User: How can a small helical binder cover exposed hydrophobic side chains when charges of both signs surround them? That is the problem at this site on Escherichia coli dTDP-4-dehydrorhamnose 3,5-epimerase.

Target: MNVIRTEIEDVLILEPRVFGDDRGFFYESFNQSAFEHILGYPVSFVQDNHSRSSKNVLRGLHFQRGEYAQDKLVRCTHGAVFDVAVDIRPNSVSFGKWVGVLLSADNKQQLWIPKGFAHGFLVLSDIAEFQYKTTNYYHPESDCGICWNDERIAIDWPQTSGLILSPKDERLFTLDELIRLKLIA

Starting minibinder: QSSSENEKKIQKTVRLYKAYVEVKKKNGGKDSKKSEKLLQTFRKALSKALETITKEEAKELLKKLEKYN

Predicted starting complex, target first:
């Protein structure tokens, strides 16, 4: 397992060791002991999620508040997505900064997204299947989001036209609005 | 959901925020256990409202809440 650091220290790219021959490939997509060794602290994943989405679907930017906050280990198992983590930890030196990573079935890379980050992705391929582990259960009353095109965060999405969002994601507030509503900080 | 149900959710959310701000003012502008509980209840109501209200209703809700800041 190779570890690639991002511009935000606590956000890590994980690259598995892949074994392959003429029949296909094998890799450990998750190993608890190896993962905790990389992080240097224990992690308990309690829920796995799987989605399938078409080209130009954008999901995010999502987080859960308070005691229901989630760490996420995310990967793309079919196709490709542009995956984004936004730092919203109140006292972070990188508050409002973001990391964007290409995750694909081909590169098999995974992104570690700690608690206190908002998460989203844009589907680049015709179909993408996205899988992730979380350290806390889905809690709809704690579920929040930041609009995908927030001008303070200023994510450099690979495209911004023809996007397909859920009605809920279309209604999300800006970062500054969420701060004023006491939903961040 | 009907616009009447959305309006009820909006009104509840605004009432809870107003109550939070008033309790905080009575405590010298600082949070207390009571104001923190109200803030949590407000956040739950807001999250439920945001599941169903329109984009236009969400902007109006924000304007109403900002009156109490």

Reply: It has to match both shape and charge. Each design is compared with the parent, the best sequence so far. All structures and outcomes here come from computational prediction rather than experiment.

User: What do Lys44Arg and Ser47Leu do in the binder's second helix? Lys44 forms a salt bridge with target Glu141, and Ser47 grazes target Pro140 and Glu141.

Reply: Predicted binding is essentially unchanged, so the parent stays. Leu47 rests against target Ser142, Cys144 and Leu183, while Arg44 touches Glu141 without the salt bridge. The gain and loss may cancel.

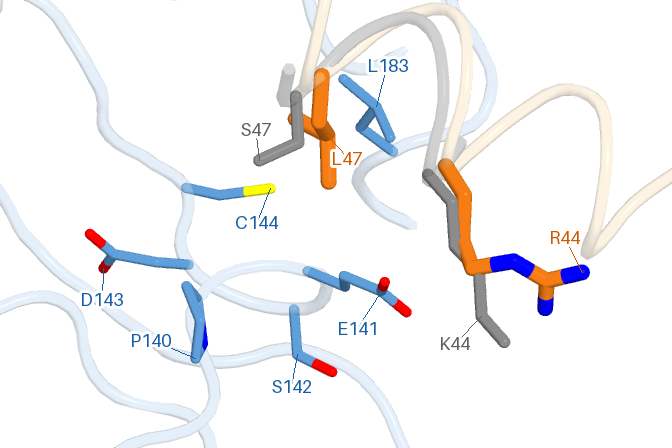
Ser47Leu and Lys44Arg near target Glu141, Cys144 and Leu183, with old side chains gray, new ones orange and target residues blue. These views use one predicted model apiece and draw its polar contacts as dashes; the discussion ignores those that don't recur across predictions.

User: What about Glu51Trp with Leu65Phe? Glu51 brushes target Arg171, and Leu65, in helix three, sits against target Leu181.

Reply: Predicted affinity is lower. No reliable bound arrangement emerges, so contacts cannot explain the loss.

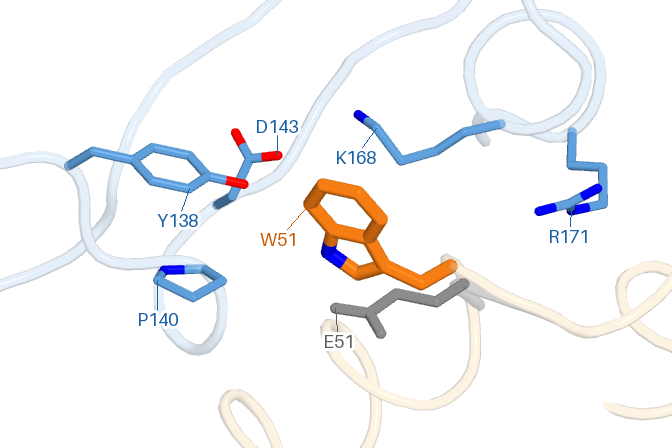
Glu51Trp near target Asp143, Lys168 and Arg171.

User: And Thr54Trp with Ala58Phe? Loop residue Thr54 skims target Arg171, while Ala58 in helix three meets target Phe173.

Reply: Predicted binding is much weaker, and the binder's placement is uncertain. A ring may not fit where alanine sits, though the tryptophan could also be responsible.

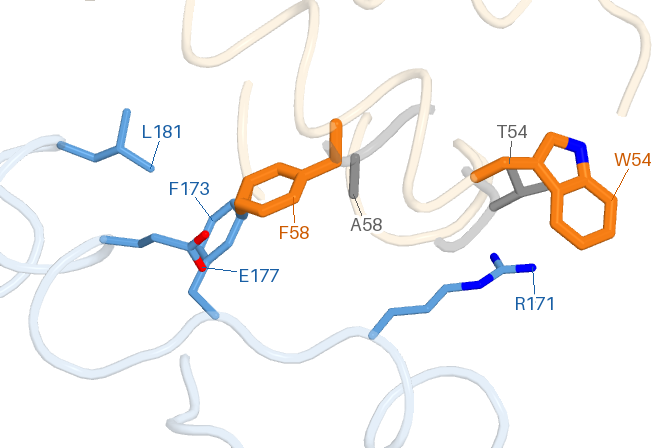
Ala58Phe and Thr54Trp near target Arg171 and Phe173.

User: Suppose the changes are Arg43Glu and Ile53Glu. Arg43 lies against target Leu183 and the similarly charged Arg65, and hydrogen-bonds to the target's Lys182 backbone. In the loop, Ile53's backbone bonds to target Arg171.

Reply: This pair is expected to reduce affinity. The new contacts are unclear, but losing Arg43's hydrogen bond may outweigh any relief from repulsion.

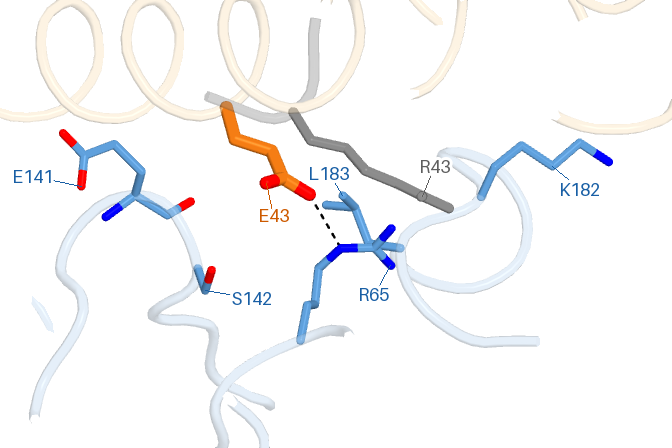
Arg43Glu near target Arg65, Lys182 and Leu183.

User: How do Lys48His and Lys55Asp fare? Lys48 pairs with target Glu141, and Lys55 in helix three hardly reaches target Glu170 and Arg171.

Reply: Predicted binding is probably reduced. Giving up the salt bridge is a plausible cause, with no dependable structure to confirm it.

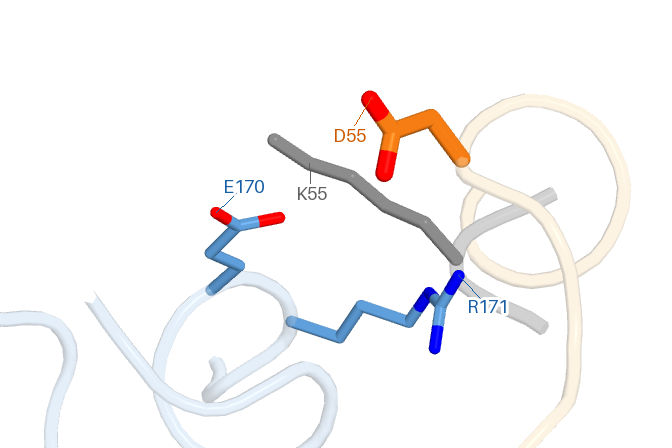
Lys55Asp near target Glu170 and Arg171.

User: What about Ser47Lys and Ala58Leu, replacing the small residues beside target Glu141 and Phe173, respectively?

Reply: Predicted affinity is lower. The geometry is unresolved, although either longer side chain might crowd the interface.

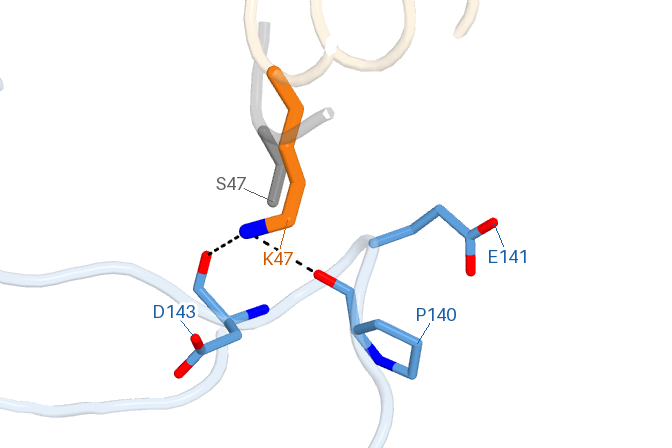
Ser47Lys near target Pro140, Glu141 and Asp143.

User: And Leu50Glu with Ala58Tyr? Both original residues contact target Phe173, from helices two and three.

Reply: Here predicted binding is weaker, with no trustworthy placement. A carboxylate is a poor partner for a phenyl ring's face, and tyrosine may be too bulky, but their effects cannot be separated.

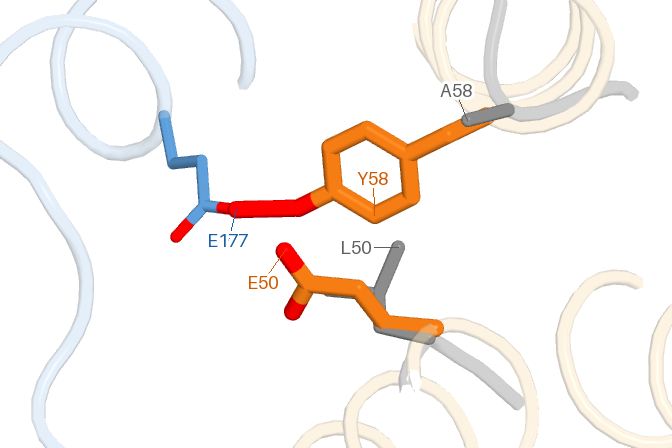
Leu50Glu and Ala58Tyr near target Glu177, with the old binder overlaid on the new pose.

User: What follows from Lys44Asn and Asn69Asp? Lys44 has its salt bridge to target Glu141, and terminal Asn69 lightly touches target Arg180.

Reply: Predicted binding is slightly reduced, so the starting sequence remains the parent. The lost charge pair may matter, but the modelled complex is too uncertain to tell.

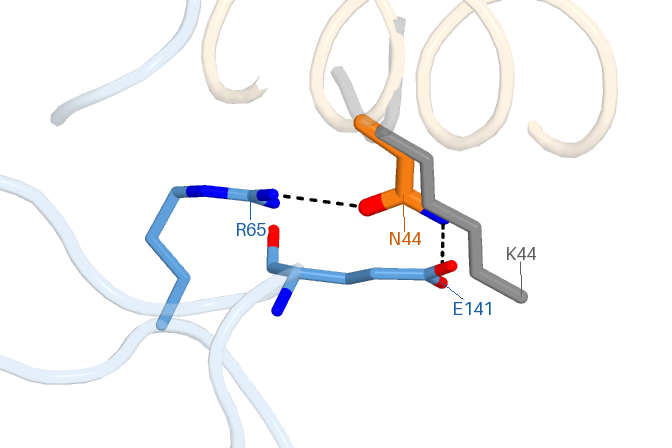
Lys44Asn near target Arg65 and Glu141.

User: How about Lys24Val with Leu50Met? Lys24 in helix one lies near the target's positive Lys182, and Leu50 leans on target Phe173.

Reply: Predicted affinity is higher, and this design becomes the parent. Val24 makes no consistent target contact. Met50 touches target Phe173 and Arg171, and its backbone hydrogen-bonds to the latter. Target Leu181 gains contact with binder Tyr17 and loses it with binder Leu62. Less repulsion, methionine's flexible fit, or both could account for the gain.

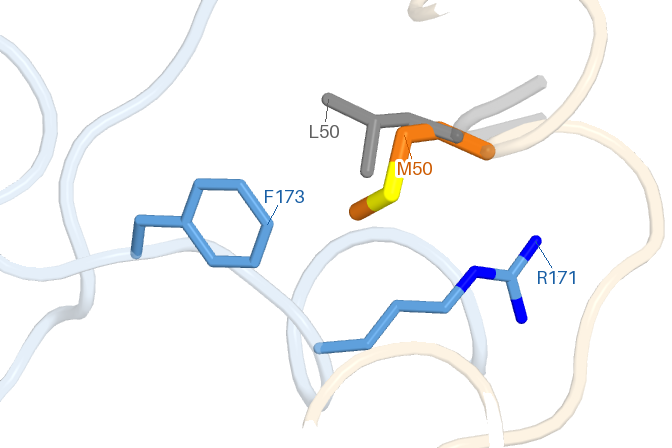
Leu50Met near target Arg171 and Phe173.

User: What do Phe42Leu and Met50Trp do? Phe42 in helix two grazes target Leu181, and Met50 has those contacts with target Arg171 and Phe173.

Reply: They are expected to reduce affinity sharply. No convincing complex is predicted, but the rigid indole may fit poorly where methionine can bend.

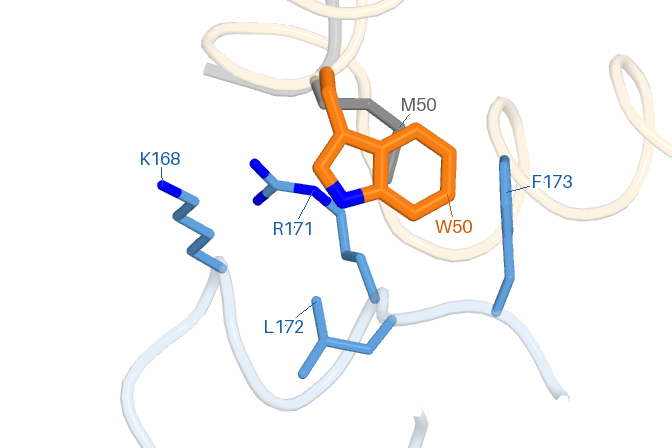
Met50Trp near target Arg171, Leu172 and Phe173.

User: And Leu46Phe with Ala58Ser? Leu46 in helix two contacts target Leu183, and Ala58 now rests against target Arg171.

Reply: Predicted binding is much stronger, and both changes carry forward. Phe46 spans target Phe173 and Leu183, while Ser58 stays against Arg171. Binder Phe42 also takes over from Arg43 on target Leu183. The new ring plausibly fills out the hydrophobic patch, though serine may contribute too.

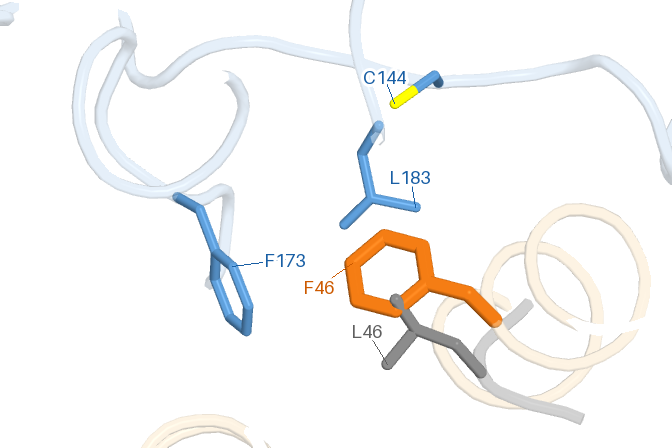
Leu46Phe near target Cys144, Phe173 and Leu183.

User: What about Ser47Ala with Thr52Tyr? In this parent, Ser47 hydrogen-bonds to target Arg65 and the backbones of target Glu141 and Asp143. Thr52 only brushes target Arg171.

Reply: Predicted affinity is about the same, and the parent is kept. Ala47 touches Glu141 without those bonds, and Tyr52 remains marginal. The serine's bonds may do little more than repay the cost of shedding water.

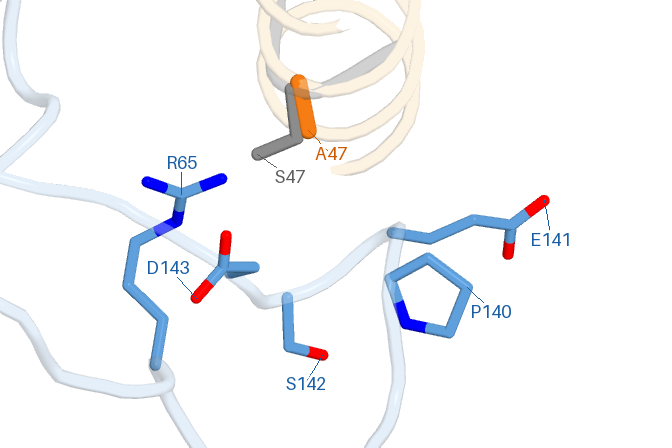
Ser47Ala near target Arg65, Glu141 and Asp143.

User: How do Arg43Asp and Phe46Val fare? Arg43 lies along target Arg65 and bonds to the backbones of target Lys182 and Ala185. Phe46 bridges target Phe173 and Leu183.

Reply: Predicted affinity is far lower. Asp43 gains a salt bridge with target Arg65 but lacks arginine's hydrogen bonds, and binder Ser47 loses its bond to Arg65. Val46 reaches only Leu183. One charge pair apparently cannot offset these losses.

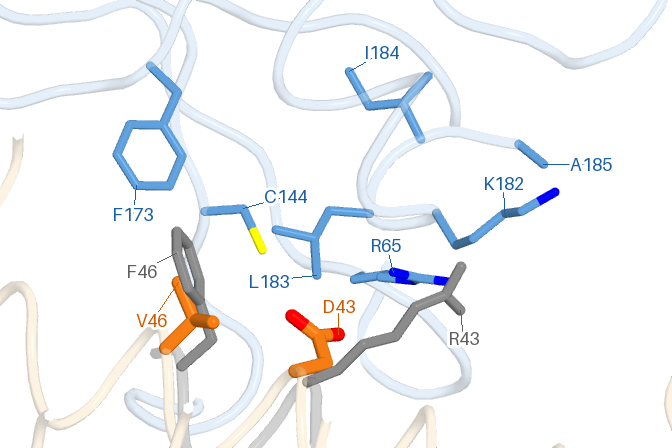
Arg43Asp and Phe46Val near target Arg65, Phe173 and Leu183.

User: And Phe42Tyr with Glu66Leu? Phe42 sits on target Leu183, and Glu66 in helix three forms a salt bridge with target Arg180.

Reply: Predicted binding is slightly improved, making this the parent. Tyr42 keeps the Leu183 contact and hydrogen-bonds to the target's Leu181 backbone. Leu66 trades the salt bridge for contact with Leu181, and binder Asn69 bonds to the target's Arg180 backbone. Together these may narrowly outweigh the lost charge pair.

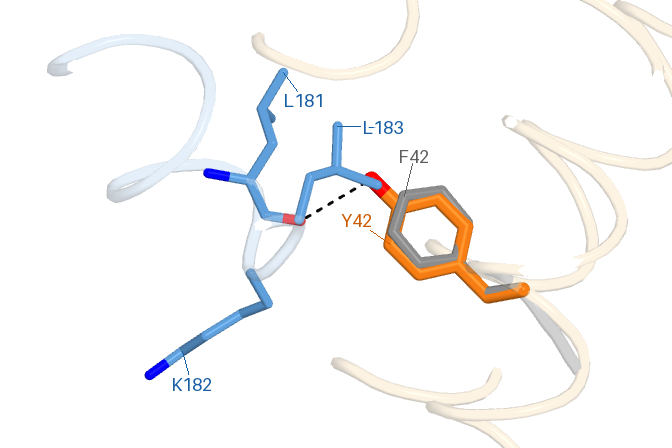
Phe42Tyr near target Leu181, Lys182 and Leu183.

User: What about Arg43Leu with Met50Trp? Arg43 still engages target Arg65 and the Lys182 backbone, while Met50 lies against target Arg171 and Leu172.

Reply: Predicted binding is greatly reduced. Leu43 touches target Arg65 and Leu183 but makes no hydrogen bonds to the target. Trp50 adds target Phe173, yet binder Tyr17, Tyr42 and Lys44 lose their packing against the target. The interface may shift to accommodate the pair, and neither change can be blamed alone.

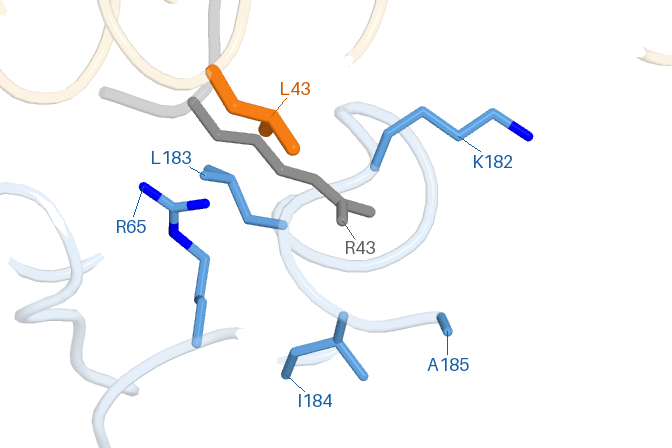
Arg43Leu near target Arg65, Lys182 and Leu183.

User: Which design is best overall?

Reply: It is the current parent, carrying Lys24Val, Phe42Tyr, Leu46Phe, Leu50Met, Ala58Ser and Glu66Leu. Its predicted affinity is far higher than the starting design's, and its interface is modelled with confidence.

Its sequence: QSSSENEKKIQKTVRLYKAYVEVVKKNGGKDSKKSEKLLQTYRKAFSKAMETITKEESKELLKKLLKYN

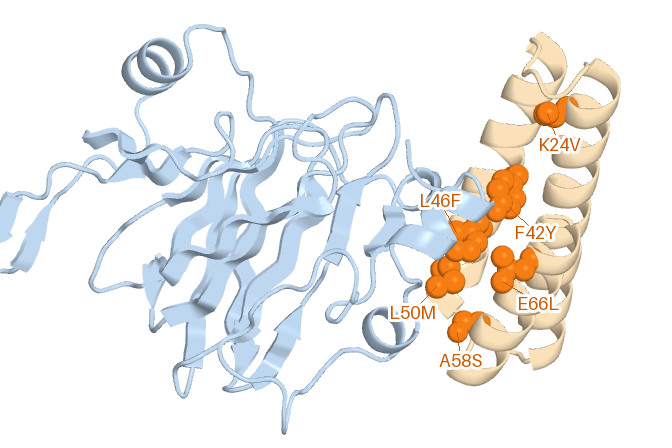
The final complex, with the target pale blue, the binder pale orange and the changed side chains as orange spheres.

User: So what does this target want from a binder?

Reply: The predictions favor hydrophobic coverage of target Phe173, Leu181 and Leu183, using aromatic rings at binder positions 42 and 46 and leucines at 62, 65 and 66. They also favor a flexible Met50 beside target Arg171, which bonds to the binder's backbone.

Around that core, they favor hydrogen bonds to the target's backbone from binder Tyr17, Tyr42, Arg43 and Asn69, plus Lys48 paired with target Glu141. Small residues suit binder positions 47 and 58, though 47 can accept leucine, and a neutral residue at 24 may help.

They disfavor designs with bulk at 58, tryptophan or glutamate at 50, valine at 46, or an acid or leucine replacing Arg43, despite its positive neighbor on the target. Because every design pairs two changes, each single-position preference remains an inference.